# Tuning a helical minibinder against an L,D-transpeptidase domain

This site posed the problem of covering a hydrophobic patch while accommodating the polar groups around it. The target was an L,D-TPase catalytic domain-containing protein from Gammaproteobacteria, and the binder had 73 residues in three helices. All structures and effects described here were computed, and none has been confirmed by experiment.

Target sequence: MVDKSDRKLLLLRAGEVLRSYKVSLGLRPEGHKQFEGDFRTPEGAYRLTRRNPNSEYFLSIQVDYPNDNDIARARRQGLKPGGAIMIHGQPNTPRKPRDYYTNVDWTEGCIAVSNSDMVEIWLMTPPDTPIEIQP

Starting binder: NREFRRAARMVRQALGVIAEIEDEERAERLFDLLFAWLDARASLFTEEELRELERLVAVSRRRYRRYMRRKRQ

Computed backbone of the complex, before any changes:
Amino acid sequence: MVDKSDRKLLLLRAGEVLRSYKVSLGLRPEGHKQFEGDFRTPEGAYRLTRRNPNSEYFLSIQVDYPNDNDIARARRQGLKPGGAIMIHGQPNTPRKPRDYYTNVDWTEGCIAVSNSDMVEIWLMTPPDTPIEIQP
Amino acid sequence: NREFRRAARMVRQALGVIAEIEDEERAERLFDLLFAWLDARASLFTEEELRELERLVAVSRRRYRRYMRRKRQ
């Protein structure tokens, strides 16, 4: 589960918190993602899907945004819902101090964690793990 | 084997990060998780491929333990 207001990712098993990680969000961290390029991080129920061990951001796991509701909402506004929302590590070639990437929301909507946390998340989550992203 | 190359990439990336962890208990937990992760995927690899992946983890774990012992002295 991701708690956007607290900037935390929680790994849960049977309702118990196993681990808690600090996250960075999109540049517009409040509100559910509405369309491509709005810099917002999605809210709702999704699943973890494609994994990439060769990301520009260390390791990445894709969130299956957009769902059907997301697509319908964007279509009603004449907009594209976007995609390529991921949980990932930090830039392989950072342009800022390390503290920046842990202390500010710097993504275009993805959920960023430290590289050590990303390893743990990757190893502790099975394929198709459900993820809830809450305000 | 594409599955082997992807797994080897992930393992090398993870080991590089684990080697830098100061908390010995966390690092050991992550080494254990790597072995378990490989065991869960053993059917994707030949015996030789699996041994190589496990060797990478084992070598890194031994090097980490040696480094941490020297730090404590």
């Amino acid at each position: 589960m991701v708690d956007k207001s607290d900037r935390k990712l929680l790994l849960l098993r049977a309702g118990e918190v196993l681990r808690s990680y600090k996250v960075s969000l999109g540049l517009r961290p409040e509100g559910h993602k509405q369309f491509e390029g709005d810099f917002r991080t999605p809210e709702g129920a999704y699943r973890l899907t494609r994994r990439n061990p060769n990301s520009e951001y260390f390791l990445s796991i894709q969130v299956d945004y957009p769902n059907d509701n997301d697509i319908a909402r964007a279509r009603r506004q004449g907009l594209k819902p976007g995609g390529a929302i991921m949980i990932h590590g930090q830039p392989n070639t950072p342009r800022k101090p390390r503290d920046y990437y842990t202390n500010v929301d710097w993504t275009e909507g993805c959920i960023a964690v430290s590289n050590s946390d990303m390893v743990e998340i990757w190893l502790m989550t099975p394929p198709d793990t459900p993820i809830e992203i809450q305000p | 084997n594409r599955e082997f190359r992807r797994a080897a990439r992930m393992v090398r990336q993870a080991l590089g990060v684990i080697a830098e962890i100061e908390d010995e208990e966390r690092a050991e937990r992550l080494f254990d998780l790597l072995f378990a992760w490989l065991d869960a995927r053993a059917s994707l690899f030949t015996e030789e491929e699996l041994r190589e992946l496990e060797r990478l983890v084992a070598v890194s774990r031994r090097r980490y333990r040696r480094y941490m012992r020297r730090k404590r002295q």

The target's patch comprised Phe58, Leu59, Val119, Trp122, Leu123 and Met124, with the Pro53 loop on one side and acidic Asp117 and Glu120 on another. The binder met it with helices 1 and 2. Each step was compared with the reference, the best design up to that point.

## Step 1: V17L and R26I

Together, V17L and R26I were predicted to be strongly deleterious. Binder Val17 had nestled among the target's Phe58, Asn115, Ser116 and Val119, while Arg26 hydrogen-bonded to Ser116 and formed salt bridges with Asp117 and Glu120. The variant could not be placed reliably. Leucine may have crowded its niche, and isoleucine could not pair with carboxylates, but the two effects were inseparable.

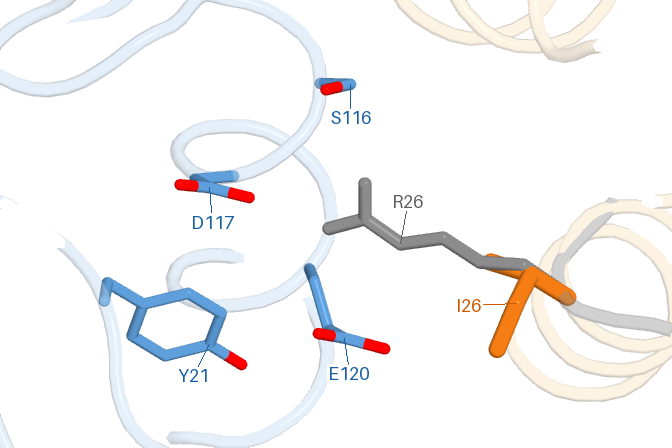
R26I near target Tyr21, Ser116, Asp117 and Glu120, overlaid on the earlier pose, with the old side chain gray, the new one orange and target residues blue. Here and below, any dashes link polar atoms that lie close in one sampled model; the text goes by what most predictions agree on, which may be fewer bonds.

## Step 2: Q13F

Predicted affinity was far lower with Q13F. Gln13, in binder helix 1, had rested against target Phe58 and Leu59, and its replacement left the binding mode uncertain. Despite those hydrophobic neighbors, a rigid ring apparently suited the position poorly.

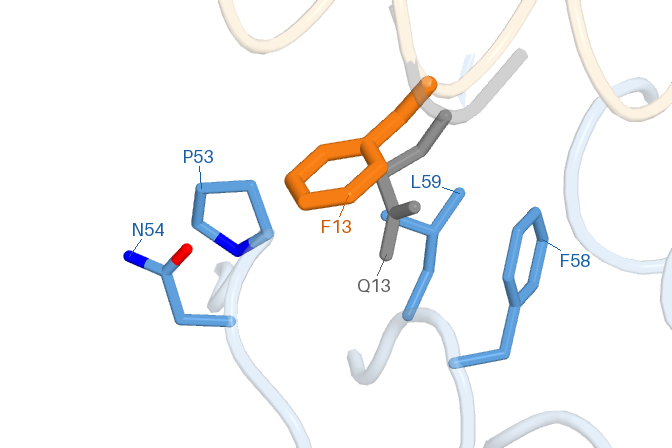
Q13F with target Pro53, Asn54, Phe58 and Leu59.

## Step 3: Q13W

Q13W came out far behind in the prediction, again without a dependable complex. Two aromatic replacements now suggested that the space beside target Phe58 and Leu59 called for a slimmer, more flexible side chain.

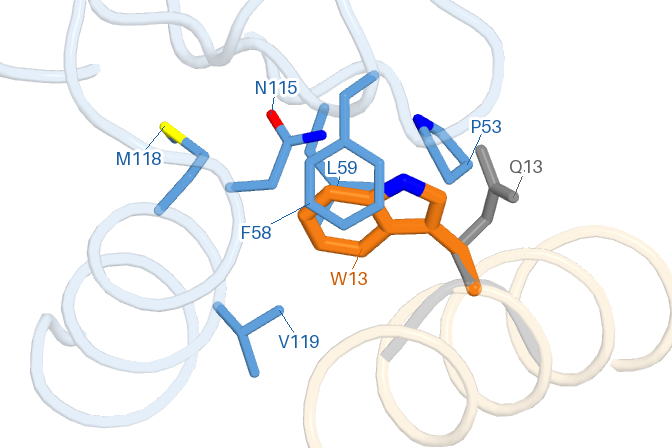
Q13W overlaid on the earlier pose, with target Pro53, Phe58, Leu59, Asn115, Met118 and Val119.

## Step 4: R6Q

R6Q was predicted to be neutral. Arg6, early in binder helix 1, had hydrogen-bonded to the backbone of target Arg51, whereas glutamine leaned on Pro53. Either the bond contributed little or the new contact offset its loss.

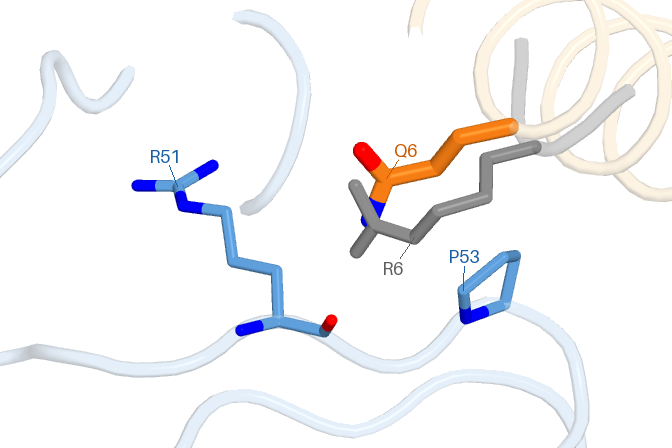
R6Q with target Arg51 and Pro53.

## Step 5: R9Y and R29W

The pair R9Y and R29W left predicted affinity about level. Binder Tyr9 preserved arginine's contact with target Pro53 and its hydrogen bond to Asn54. In helix 2, Trp29 exchanged a salt bridge with target Glu120 for a hydrogen bond and removed a positive charge from beside target Arg19. Binder Met10 also lost touch with Leu123, and Arg26 with Ser116, so gains and losses may have cancelled.

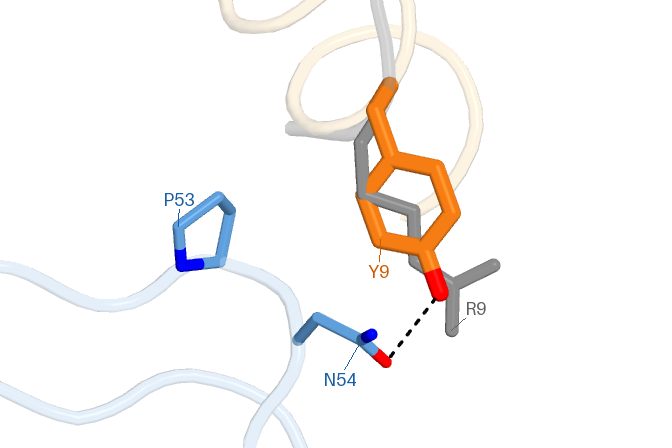
R9Y with target Pro53 and Asn54.

## Step 6: M10F and Q13K

M10F with Q13K was predicted to be beneficial, and this design became the reference. Binder Met10 had touched target Pro53, Trp122 and Leu123; phenylalanine lay against Leu59, Trp122 and Leu123, a hydrophobic setting suited to a ring. Lys13 stayed alongside Phe58 and added hydrogen bonds to the backbone of Pro53 and Phe58. Its slender chain plausibly delivered an amine to carbonyls that the aromatics could not engage, although neither mutation could be credited alone.

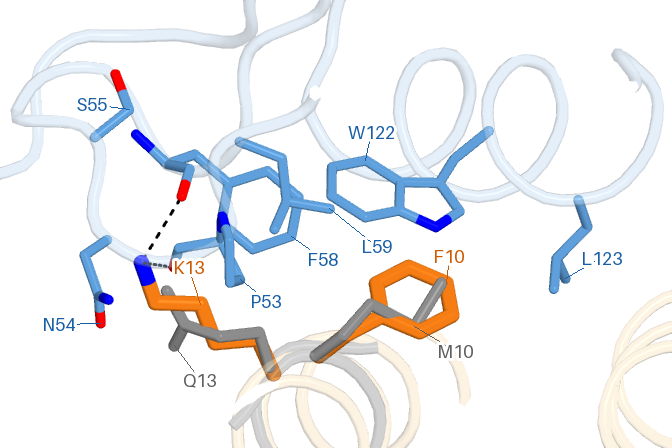
Q13K and M10F with target Pro53, Asn54, Ser55, Phe58, Leu59, Trp122 and Leu123.

## Step 7: F10R and I21E

With F10R and I21E, predicted affinity fell steeply and no credible binding mode emerged. Arginine put a charge where binder Phe10 had met target Leu59, Trp122 and Leu123. That seemed the likelier cause, since Ile21, in a binder loop, had only grazed Ser116, but a glutamate near the target's acidic edge could also have hurt.

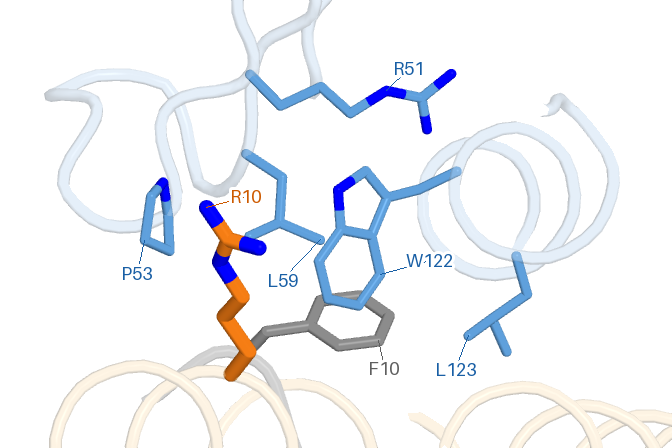
F10R with target Arg51, Pro53, Leu59, Trp122 and Leu123.

## Step 8: R6D

R6D made no appreciable difference in the prediction. Aspartate gave up the hydrogen bond to the backbone of target Arg51 and retained contact with Pro53. Tolerance of a charge reversal suggested that the bond was dispensable.

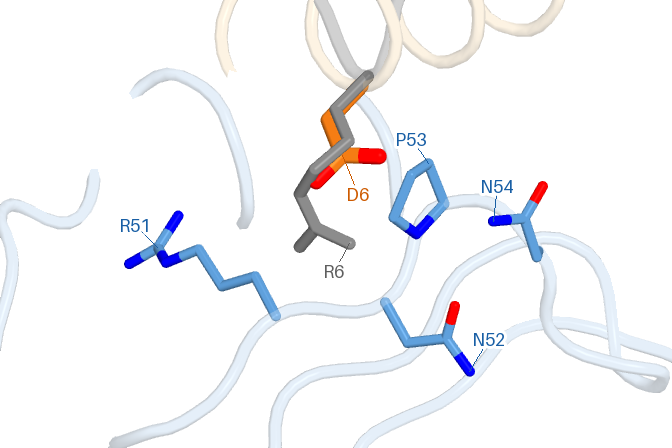
R6D with target Arg51, Asn52, Pro53 and Asn54.

## Step 9: N1S and L34S

The combination of N1S and L34S came out ahead in the prediction and was carried forward. Binder residue 1 had no lasting target contact in either form. In helix 2, Leu34 had lain against target Leu123, which serine scarcely reached, while binder Ile18 gained contact with Val119. The helices may have settled differently, but the contacts did not clearly explain the improvement.

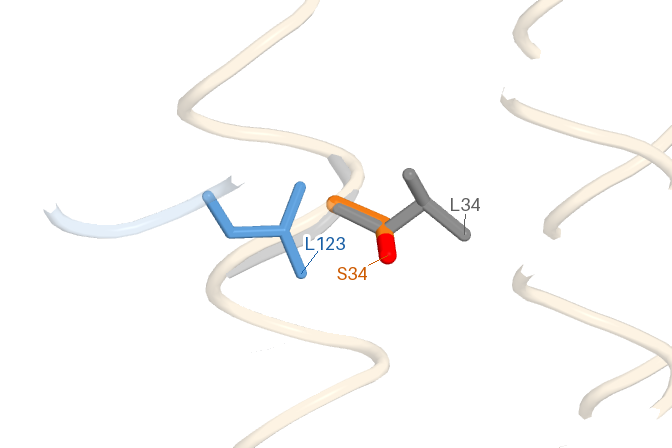
L34S with target Leu123.

## Step 10: K13E and R26E

Introducing K13E and R26E gave much lower predicted affinity and no trustworthy placement. Glutamate could not donate binder Lys13's hydrogen bonds to the target backbone, and at position 26 it would have faced Asp117 and Glu120 with like charge. Either reversal might have sufficed.

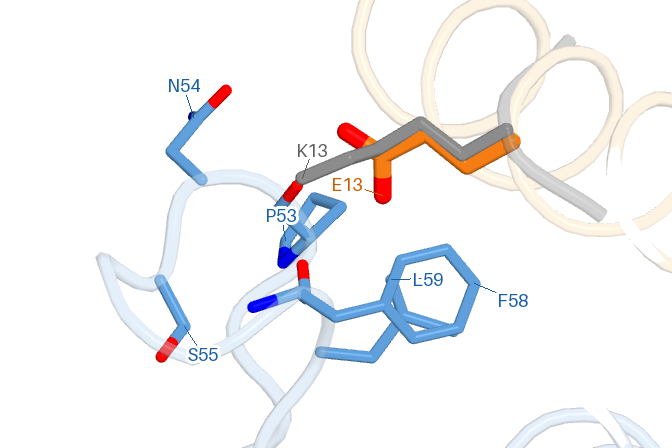
K13E overlaid on the earlier pose, with target Pro53, Asn54, Ser55, Phe58 and Leu59.

## Step 11: E47P and S60G

E47P and S60G were jointly neutral in the prediction. Both lay in binder helix 3, clear of the target. Elsewhere, binder Arg6 picked up Pro53, Lys13 picked up Leu59, and Ile18 lost Val119. Proline and glycine can destabilize helices, but no net cost appeared here.

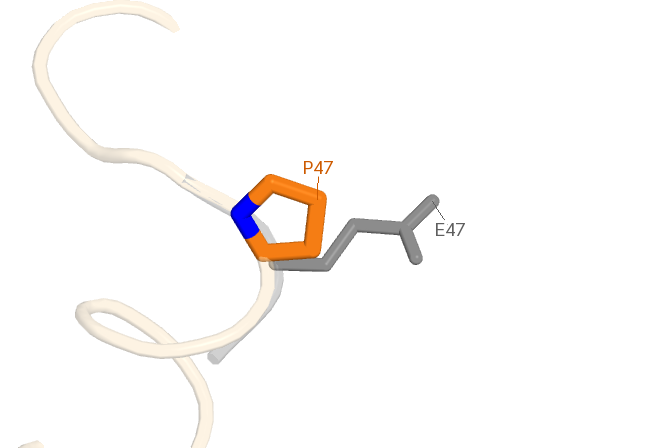
E47P, with no target residue near enough to draw.

## Step 12: R6W and A14V

R6W plus A14V was predicted to be deleterious. Binder Trp6 traded the bond to the Arg51 backbone for contacts with target Pro53 and Trp122, and Val14 touched Val119 as alanine had. Binder Arg26 gained some packing against Ser116, but Arg9 lost Pro53 and Asn54, and Trp37 lost Trp122. Added bulk at either position may have displaced these neighbors.

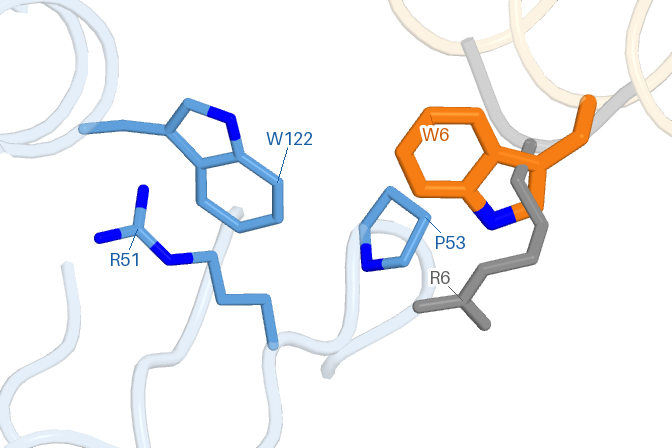
R6W with target Arg51, Pro53 and Trp122.

## Step 13: V59T and K71L

Predicted affinity was essentially unchanged by V59T and K71L. Neither of these helix 3 positions in the binder engaged the target before or afterward, consistent with the indifference to their polarity.

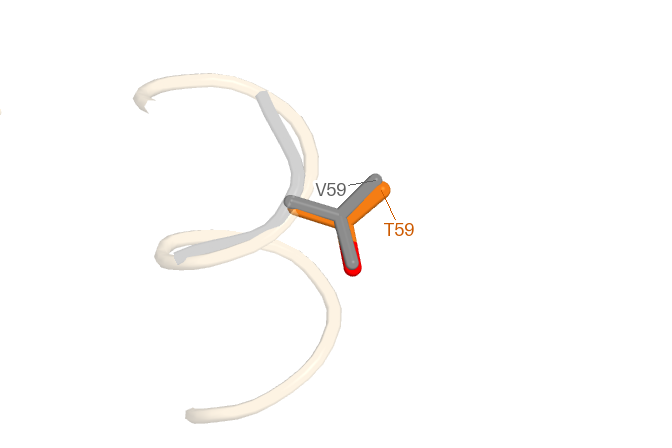
V59T, with no target residue within drawing range.

## Step 14: W37V and R41I

The design carrying W37V and R41I came out behind in the prediction. Trp37, in binder helix 2, had spanned target Trp122 and Leu123, whereas valine reached only Leu123. Ile41 lost arginine's glancing contact with Pro127. Reduced hydrophobic coverage at position 37 was the more plausible cause, though it was not tested alone.

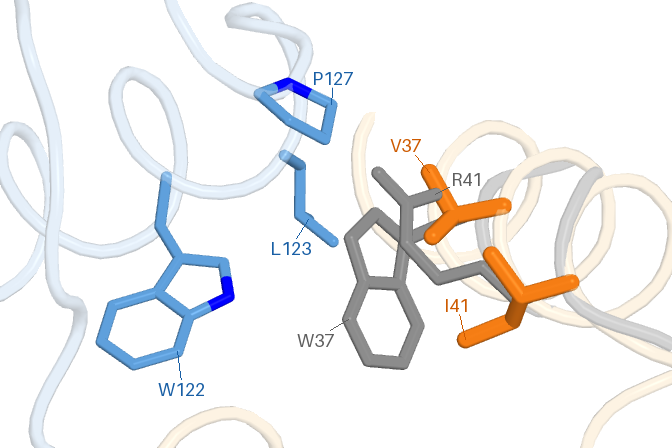
W37V and R41I with target Trp122, Leu123 and Pro127.

## Step 15: R9L and F10V

R9L with F10V was predicted to be neutral. Binder Leu9 kept target Pro53 but lost the hydrogen bond to Asn54, and Val10 touched Pro53 and Trp122 while relinquishing Leu59 and Leu123. Binder Arg6 gained Pro53 and Ile18 lost Val119. Position 10 thus seemed to need hydrophobic character more than a ring specifically.

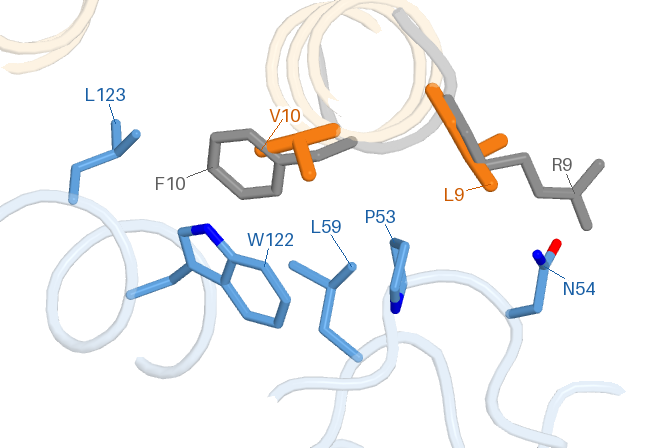
F10V and R9L with target Pro53, Asn54, Leu59, Trp122 and Leu123.

## Step 16: R6E and V11I

R6E and V11I together held even in the prediction. Binder Glu6 lost the bond to the backbone of target Arg51 and only brushed Pro53, while residue 11 remained out of contact. Once more, the arginine appeared expendable.

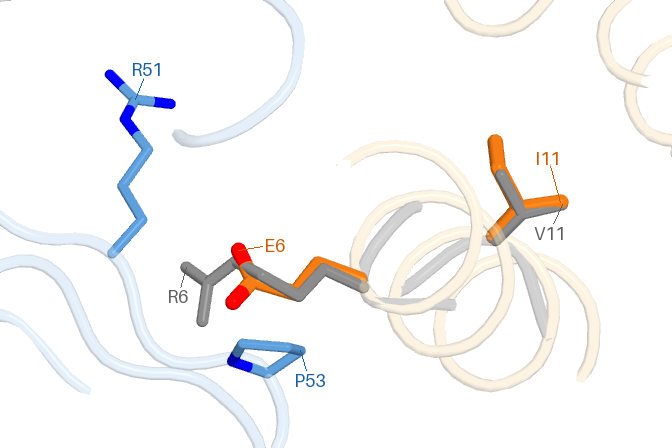
R6E and V11I with target Arg51 and Pro53.

## Step 17: E49Q

Predicted affinity was higher with E49Q, which joined the reference. The mutation removed a negative charge from binder helix 3, where neither side chain made a persistent target contact. The contacts therefore offered no explanation, though an indirect effect on fold or overall charge was possible.

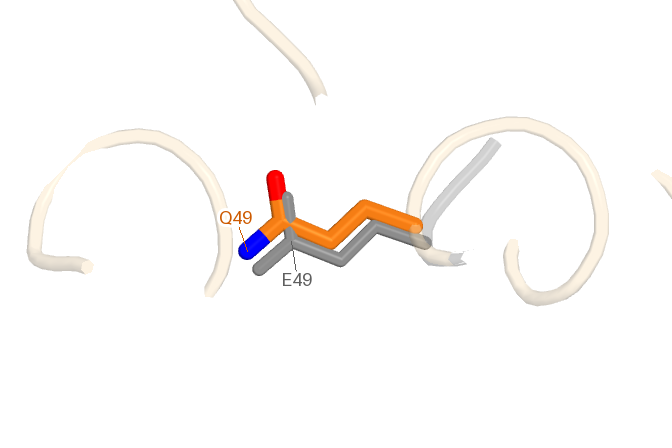
E49Q, with no target residue close enough to show.

## Step 18: V17L and R26T

V17L paired with R26T came out far behind in the prediction. Binder Leu17 retained all of valine's partners, but Thr26 lost target Ser116, Asp117 and Glu120 entirely. The hydrogen bonds from binder Arg6 and Arg9 also disappeared, as did Ile18's contact with Val119. Losing Arg26 was a persuasive explanation, yet leucine could have shifted helix 1, and neither position was ever mutated alone.

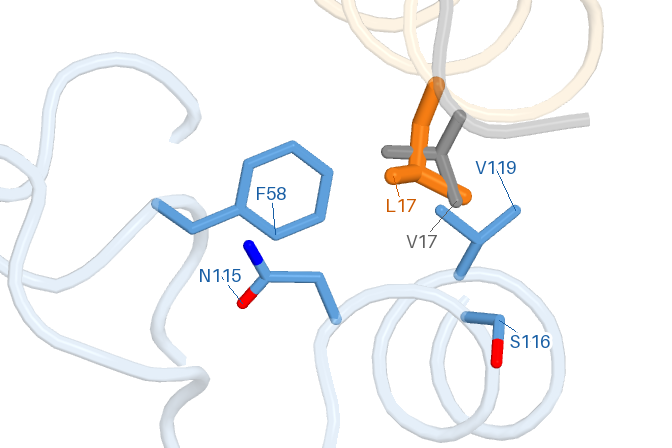
V17L with target Phe58, Asn115, Ser116 and Val119.

## Step 19: I21L and R63E

I21L and R63E had no clear effect on predicted affinity. Binder Leu21 skimmed target Ser116 as isoleucine had, and position 63, in helix 3, stayed off the interface. Binder Ile18 again lost Val119 without evident cost, suggesting a minor contact.

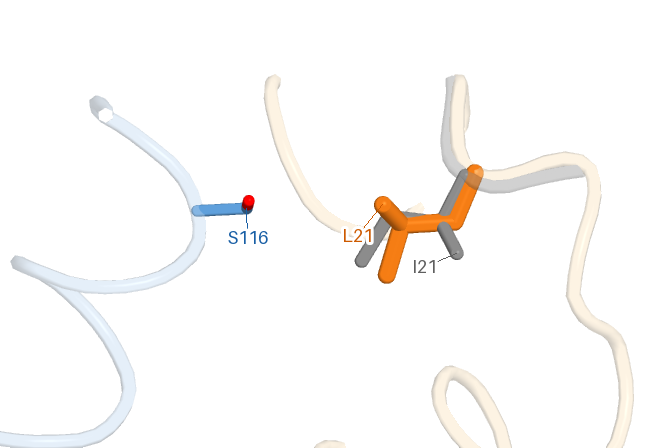
I21L with target Ser116.

## The resulting design

The best design came from step 17 and carried N1S, M10F, Q13K, L34S and E49Q. It finished far ahead of the starting binder in the prediction, with a confidently modelled interface.

Final binder: SREFRRAARFVRKALGVIAEIEDEERAERLFDLSFAWLDARASLFTEEQLRELERLVAVSRRRYRRYMRRKRQ

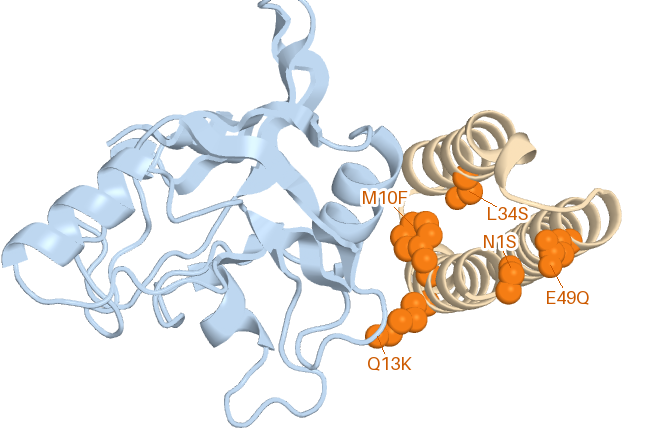
The final complex, with the target pale blue, the binder pale orange and the side chains that differ from the start as orange spheres.

## What this target wants

The predictions favored a hydrophobic center on the binder: a nonpolar residue at position 10 near target Trp122, and tryptophan at 37 across Trp122 and Leu123. Ala14 and Val17 against Val119, and Leu33 against Leu123 and Met124, completed that surface. At its edges they favored a slender hydrogen-bond donor at 13, with lysine reaching the backbone of Pro53 and Phe58, and arginine at 26 facing Asp117 and Glu120.

The clearest thing to avoid was an aromatic ring at 13. Paired mutations also argued against charge at 10, an acid at 13, replacing Arg26, shrinking Trp37 and adding bulk at 6, 14 or 17, although individual blame remained uncertain. Position 6 accepted several polar residues, while 9, 29 and most of the helix 3 positions tried were permissive in the predictions.